Designing a minibinder against a Streptacidiphilus DUF952 protein

The binder covers a patch of the target where a short helix near the N-terminus sits beside a strand near the C-terminus. Leucine, tryptophan, methionine and valine side chains make it largely hydrophobic, with acidic residues and exposed backbone around the edges. The target is a DUF952 domain-containing protein from Streptacidiphilus, possibly just one domain of it. All structures and outcomes here are computed, so better and worse refer to predictions and never to measured affinities.

Target: MLFHLTPLDAWLEHPDRPYTTPSLALEGFIHCSADEDQALEVANARFRAARGPLMVLLVDEGVLDPPVRWEEAKDGGTYPHVYGPVNRAAVVGMLEVRRDAEGRWASLAVWS

Starting binder, 69 residues: SLEENLAFFDAFHQKAVAYIVRQYEEEGIPEEEALRKLEKAGLAYEYQVAAYIAEENRRRRARGEPLLQ

Backbone model:
């Protein structure tokens, strides 16, 4: 199961085509995380000031059309990168990223 | 499970609708924009459910099982 962070607005923008990100055009792949801890770390590093709902897409690698490569980042962690647009059939769940009282991204939850 | 995943998609759609309504009422986005966003959210839900059922039916066909409607 891959975890992909997206603003809700980005997920809703083009519902009639595979999901894409600016990183796909700029870097050649979509950034994903291996688990909740990795996803929360990225949320706080890259989405700290985000406005509106921040979501995690749960991506089933077995249904995913593009290849996945596991690549090492500067922090020494290994992160899954999706080399193409995410076919929507591969998205099997969606979680809300919840802030704590200090405004940090602290948990993933079924959207309550 | 299939039922749990479908319930998640429905709950997600309900929350997306609530968010768009809040943008209209509290943040003051134009009514036309809110209606267009609501339409897109509905399509996102419908396409997600249809894609999920189609993939489940692909797996059922491979196993020789009855297909979902």
């Amino acid at each position: 199961m891959l975890f992909h962070l997206t603003p809700l607005d980005a997920w809703l923008e083009h519902p009639d085509r595979p999901y894409t990100t600016p990183s796909l055009a700029l870097e050649g792949f979509i950034h994903c995380s291996a688990d909740e801890d990795q996803a929360l770390e990225v949320a706080n590093a890259r989405f700290r000031a985000a406005r509106g709902p921040l979501m995690v897409l749960l991506v089933d690698e077995g249904v995913l059309d593009p290849p996945v490569r596991w690549e090492e980042a500067k922090d020494g962690g290994t992160y899954p990168h999706v080399y193409g647009p995410v076919n929507r059939a591969a998205v099997v769940g969606m979680l809300e990223v919840r802030r704590d009282a200090e405004g940090r991204w602290a948990s993933l939850a079924v959207w309550s | 499970s299939l039922e749990e995943n479908l319930a998640f998609f429905d709950a997600f759609h309900q929350k997306a609708v609530a968010y768009i309504v809040r943008q209209y009422e509290e943040e003051g986005i134009p009514e036309e924009e809110a209606l267009r966003k609501l339409e897109k959210a509905g399509l996102a839900y419908e396409y997600q459910v249809a894609a999920y059922i189609a993939e489940e039916n692909r797996r059922r066909r491979a196993r020789g099982e009855p297909l979902l409607q």

The binder meets the target with two helices. Its first helix carries Phe8, Phe9 and Phe12, and its second contributes residues from Lys40 to Arg59. Each trial changes the incumbent, meaning the best design so far, and is compared with it.

1. Binder Phe8 to Ile and Phe12 to Leu, both in the first helix, lower predicted affinity sharply. In the starting design, Phe8 rests on target Val110, and Phe12 sits among target Leu8, Trp11, Met55, Met94 and Trp111. The variant has no reliable modelled pose. Smaller aliphatic side chains may fill this surface poorly, though the loss cannot be assigned to either change alone.

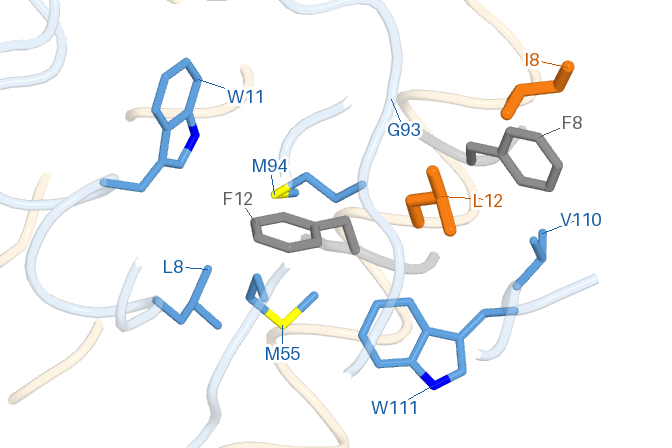
Binder Phe8 to Ile and Phe12 to Leu near target Trp11, Met94, Val110 and Trp111, with old side chains gray, new ones orange and target residues blue. The close-ups each come from a single predicted structure, whose polar contacts are dashed; the discussion ignores those that don't recur across predictions.

2. With Asp10 to Glu in the first helix and Ala44 to Asn in the second, the design is predicted to bind better and becomes the incumbent. Position 10 has no lasting target contact either way. Ala44 only grazes target Trp11, Leu12 and Pro15, whereas Asn44 packs against them and hydrogen bonds to Trp11, including its backbone. Elsewhere, binder Phe8 gains target Gly93 and Met94, Arg36 pairs with target Glu13, and Ala16 and Ala41 lose hydrophobic contacts. The new amide is the likelier cause, but this trial does not isolate it.

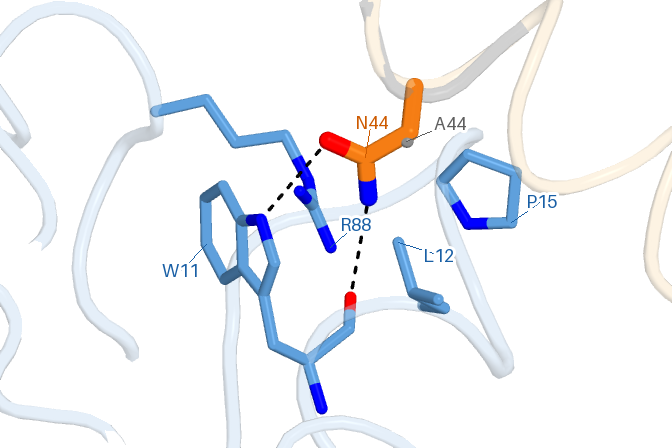
Binder Ala44 to Asn beside target Trp11, Leu12 and Pro15.

3. Glu55 to Met, in the binder's second helix, is predicted to bind far worse. Glu55 lies against target Val63, which might seem to invite a hydrophobic residue, yet the variant cannot be placed with confidence. That contact does not explain the result, although a charged side chain may suit this edge of the interface.

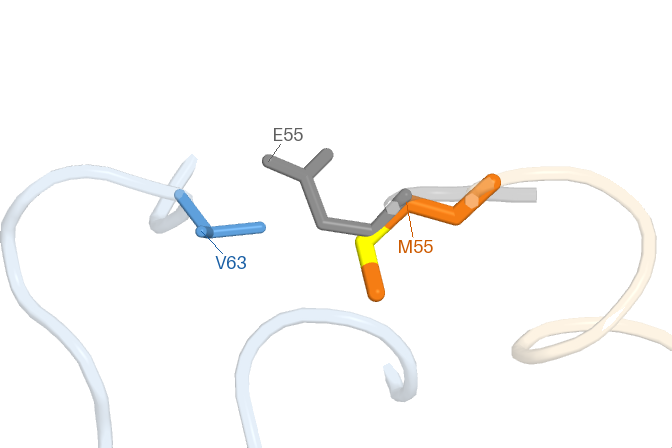
Binder Glu55 to Met next to target Val63.

4. Predicted affinity falls steeply when binder Ala51 changes to Phe. The alanine, also in the second helix, packs against target Ala89, and no dependable pose emerges with the ring in its place. Alanine against alanine implies a close approach, probably too close to admit a phenyl group.

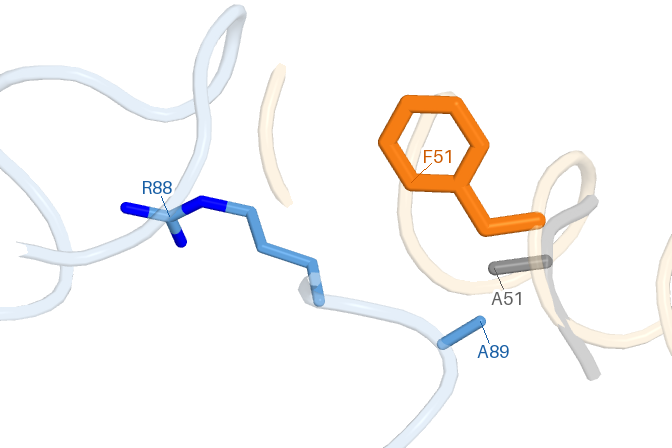
Binder Ala51 to Phe facing target Arg88 and Ala89.

5. Changing binder Tyr19 to Gln and Gln48 to Ile brings a large decrease in predicted affinity. Tyr19, in the first helix, contacts target Leu8, Pro53 and Trp111 and hydrogen bonds to Asp9. Gln48, in the second, lies on target Trp11 and hydrogen bonds to the backbone of Arg88 and Val91. The variant's placement is uncertain. It gives up both an aromatic ring and a backbone-binding amide, and either loss could matter.

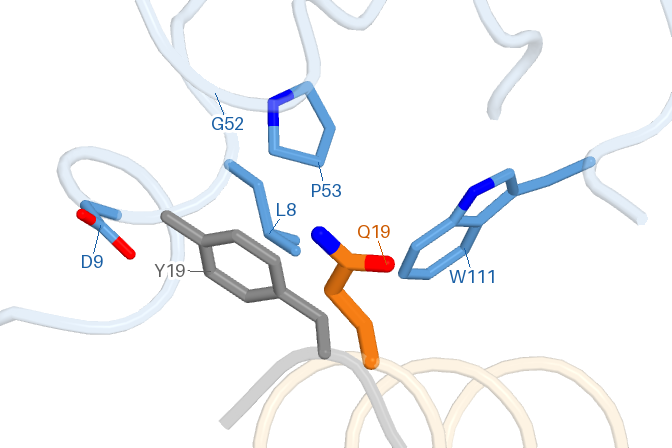
Binder Tyr19 to Gln near target Leu8, Asp9, Pro53 and Trp111.

6. Tyr45 to His, in the binder's second helix, increases predicted affinity and is carried forward. Neither residue makes steady contact with the target, and the only addition is binder Ala51 packing against target Arg88. The effect may be indirect, through how the helix sits, but the contacts offer little explanation.

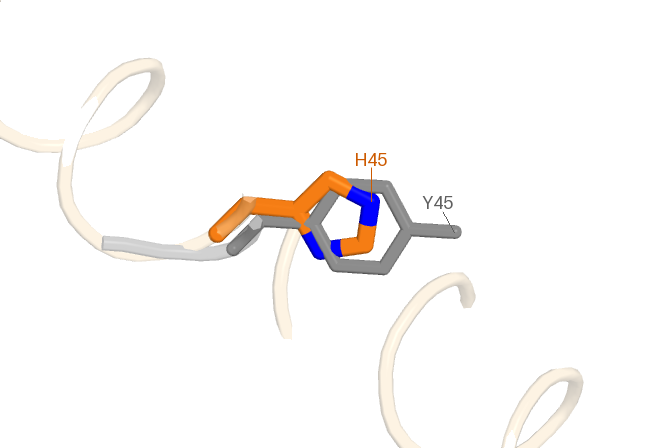
Binder Tyr45 to His, with no target residue near enough to draw.

7. Taking binder Asn44 back to Ala gives a design predicted to bind much worse. A methyl group cannot reproduce the asparagine's hydrogen bonds to target Trp11 and offers less to Leu12 and Pro15, and the complex is no longer confidently modelled. Because this change comes alone, it supports Asn44 as the useful part of trial 2.

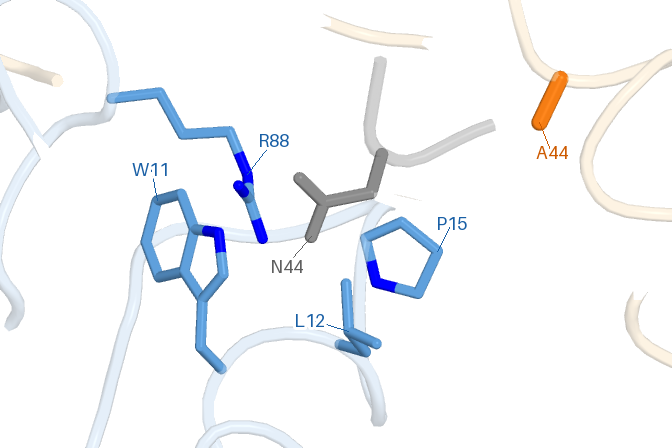
Binder Asn44 to Ala, overlaid on the incumbent's pose, with target Trp11, Leu12 and Pro15.

8. Binder Leu43 to Ile together with Arg59 to Tyr, both in the second helix, decreases predicted affinity greatly. Ile43 still packs against target Pro15, as the leucine does. Arg59 brushes target Asp60 and Val63, while Tyr59 brushes only Val63. Between those positions, binder Gln48 loses its contact with target Trp11 and its bond to the Arg88 backbone, and Ala51 leaves Arg88. Either the β-branched isoleucine or the lost positive charge could be shifting the helix.

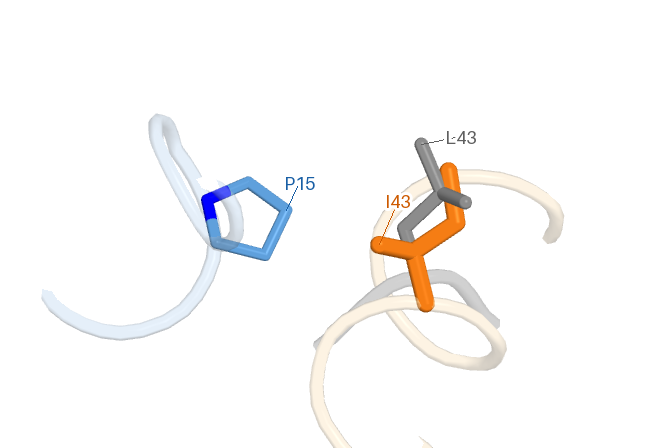
Binder Leu43 to Ile against target Pro15.

9. Binder Tyr47 to Phe is predicted to bind better, and it joins the incumbent. Both rings lie on the target loop at Pro15 and Asp16, so the contacts do not account for the gain. The tyrosine hydroxyl has no steady hydrogen bond to the target, and removing it may spare the cost of stripping its water.

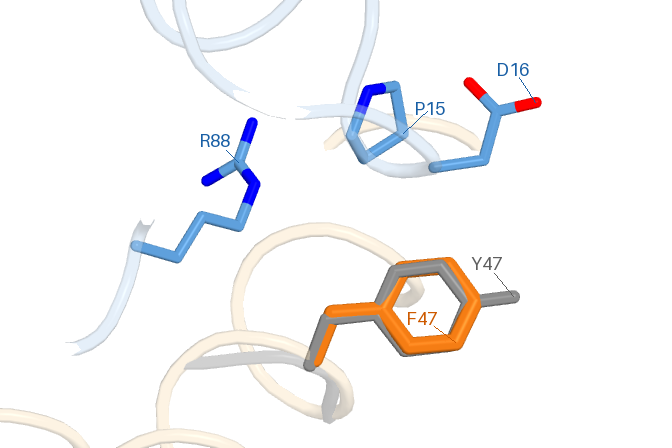
Binder Tyr47 to Phe over target Pro15 and Asp16.

10. A large drop in predicted affinity follows binder Asn44 to Thr. Asn44 packs against target Trp11 and Leu12 and hydrogen bonds to Trp11, while the threonine variant finds no convincing pose. Polarity alone seems insufficient: threonine is shorter and β-branched, and its hydroxyl probably cannot reach where the amide does.

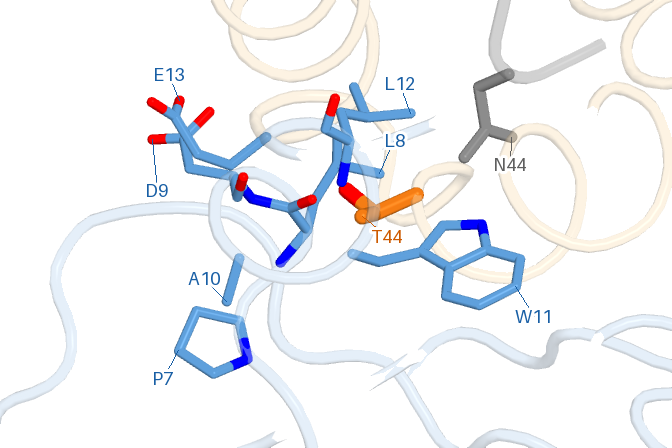
Binder Asn44 to Thr, overlaid on the incumbent's pose, beside the target stretch from Pro7 to Glu13.

11. With Gln48 changed to Val, the binder is predicted to bind far worse. Valine has no side-chain group to bond with the backbone of target Arg88 and Val91, and less reach toward Trp11. No reliable pose results. This suggests that the isoleucine at this position could have been enough to cause the loss in trial 5.

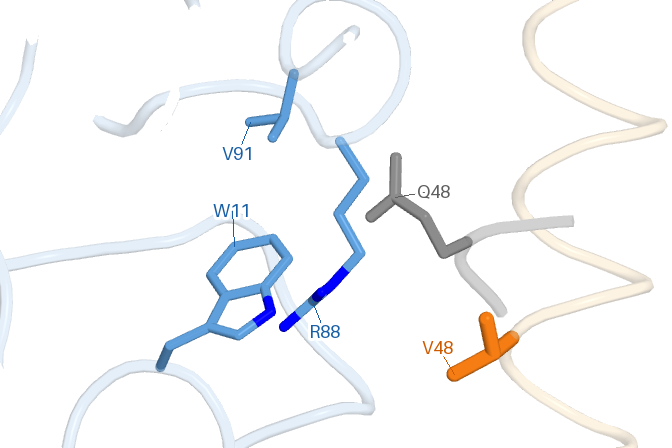
Binder Gln48 to Val, overlaid on the incumbent's pose, with target Trp11, Arg88 and Val91.

12. Binder Asn44 to Ala, now in the design carrying Phe47, again decreases predicted affinity sharply. The model cannot settle on a placement without the amide that bonds to target Trp11. The improvement at position 47 evidently does not compensate.

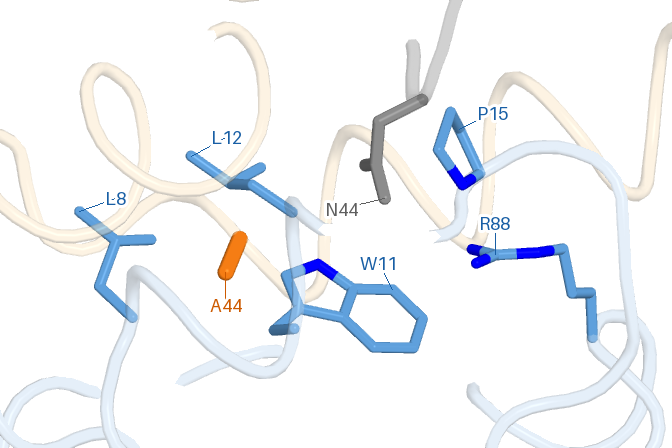
Binder Asn44 to Ala, overlaid on the incumbent's pose, near target Leu8, Trp11, Leu12 and Pro15.

13. Predicted affinity increases with Lys15 to Gln and Tyr19 to His in the binder's first helix, and both changes are kept. Gln15 packs against target Trp111 and Ser112, just as the lysine does. His19 retains the tyrosine's contacts with target Leu8 and Pro53 and adds Trp111. A neutral amide or a smaller ring might fit better near the target's C-terminus, but this trial cannot tell them apart.

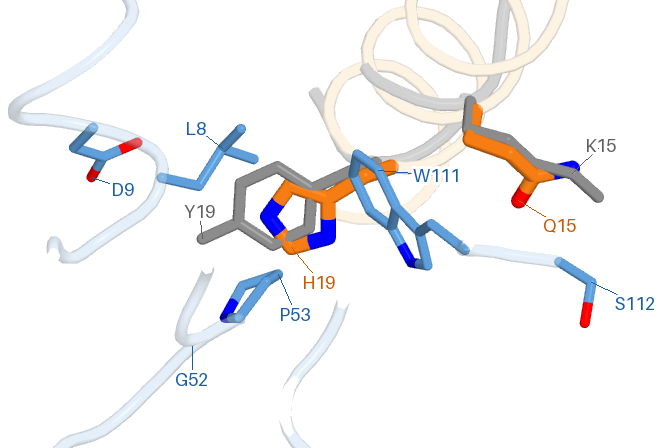
Binder Lys15 to Gln and Tyr19 to His near target Leu8, Pro53, Trp111 and Ser112.

14. Shortening binder Gln48 to Asn yields a design predicted to bind much worse. Asn48 still touches target Trp11 and keeps a hydrogen bond to Arg88, but the bonds to the backbone of Arg88 and Val91 disappear. Binder Phe8 also loses target Leu95. The amide is the same and only a methylene is missing, so reach appears to matter as much as chemistry.

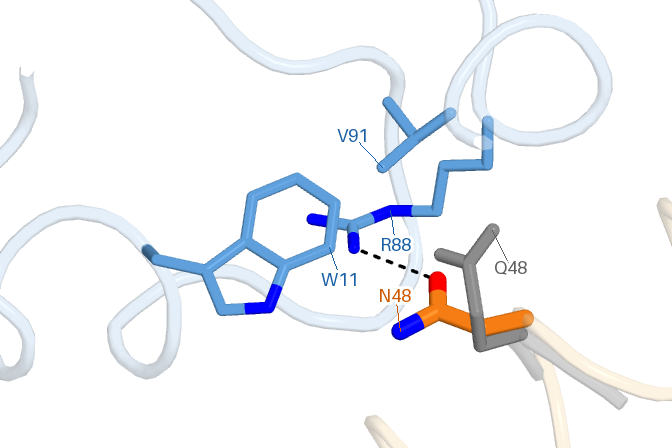
Binder Gln48 to Asn with target Trp11, Arg88 and Val91.

15. Combining binder Asn44 to Ala with Gln48 to Asn cuts predicted affinity heavily. These residues sit a helical turn apart and together hydrogen bond to target Trp11, Arg88 and Val91. The variant has no trustworthy pose, which fits the large loss each change causes alone.

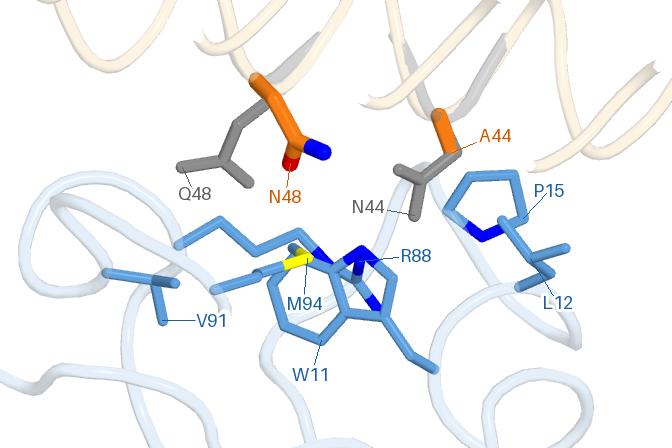
Binder Asn44 to Ala and Gln48 to Asn around target Trp11, Leu12, Arg88 and Val91.

16. Lys40 to Ile, in the binder's second helix, is predicted to bind far worse. The lysine lies along target Glu13, forming a salt bridge with it and a hydrogen bond to its backbone. Isoleucine can do neither, and the variant's position is unresolved. This acidic edge seems to favor a long, positively charged partner.

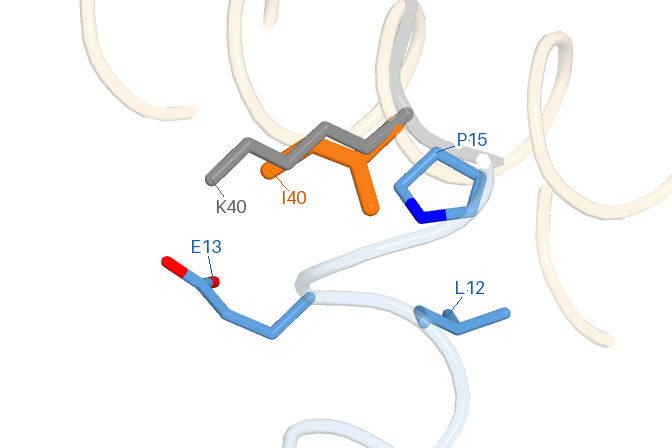
Binder Lys40 to Ile, overlaid on the incumbent's pose, near target Leu12, Glu13 and Pro15.

17. For binder Phe8 to Tyr with Asn44 to Ser, predicted affinity decreases. Tyr8 keeps target Gly93 and Val110, but trades packing against Met94 and Leu95 for a hydrogen bond to the Met94 backbone. Ser44 only skims target Trp11 and its neighbors, without the asparagine's hydrogen bonds, and binder Gln48 loses a bond to target Arg88. The other results at position 44 make serine the likelier cause, leaving the effect of Tyr8 unknown.

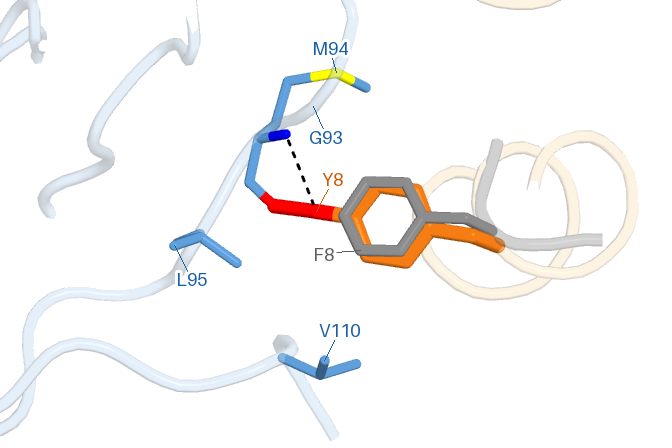
Binder Phe8 to Tyr against target Gly93, Met94, Leu95 and Val110.

18. Returning binder His19 to Tyr leaves predicted affinity about the same, so the incumbent keeps histidine. Both rings contact target Leu8, Pro53 and Trp111, although binder Asn44 loses its packing against target Trp11 in the variant. Since either ring serves, Gln15 probably accounts for the gain in trial 13.

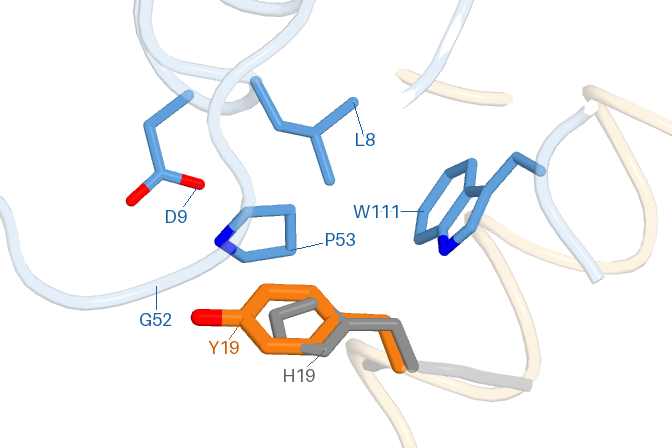
Binder His19 to Tyr beside target Leu8, Pro53 and Trp111.

The best design overall is the one from trial 13, carrying Asp10 to Glu, Lys15 to Gln, Tyr19 to His, Ala44 to Asn, Tyr45 to His and Tyr47 to Phe. It is predicted to bind far better than the starting binder, and its interface is modelled with confidence.

Final binder: SLEENLAFFEAFHQQAVAHIVRQYEEEGIPEEEALRKLEKAGLNHEFQVAAYIAEENRRRRARGEPLLQ

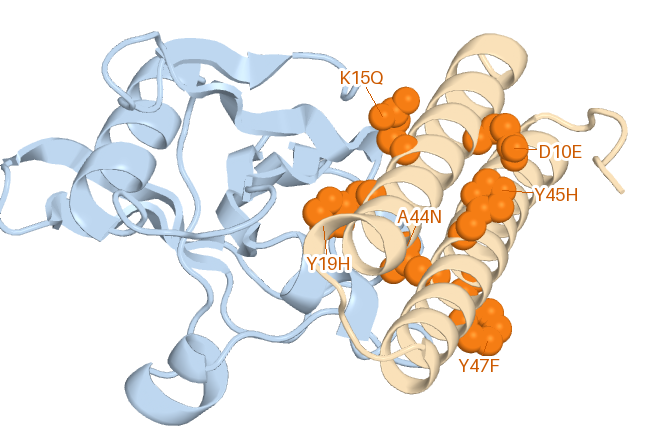
The whole final complex, with the target pale blue, the binder pale orange and side chains that differ from the start as orange spheres.

On the binder's first helix, the predictions favor aromatic cover for the hydrophobic patch around target Trp11, Met94, Val110 and Trp111. Phe8, Phe9 and Phe12 supply it, though Phe9 is never varied and the others are never changed alone. Position 19 accepts histidine or tyrosine, and glutamine appears preferable to lysine at 15.

On the second helix, they favor polar side chains of the proper length: Asn44 for target Trp11, Gln48 for the backbone of target Arg88 and Val91, and Lys40 for target Glu13. They also favor Phe47 over target Pro15, a small residue at 51, and, for less clear reasons, His45 and Glu55. The changes to avoid are shorter or aliphatic replacements at 40, 44 and 48, bulk at 51, methionine at 55, and the pairing of Ile43 with Tyr59.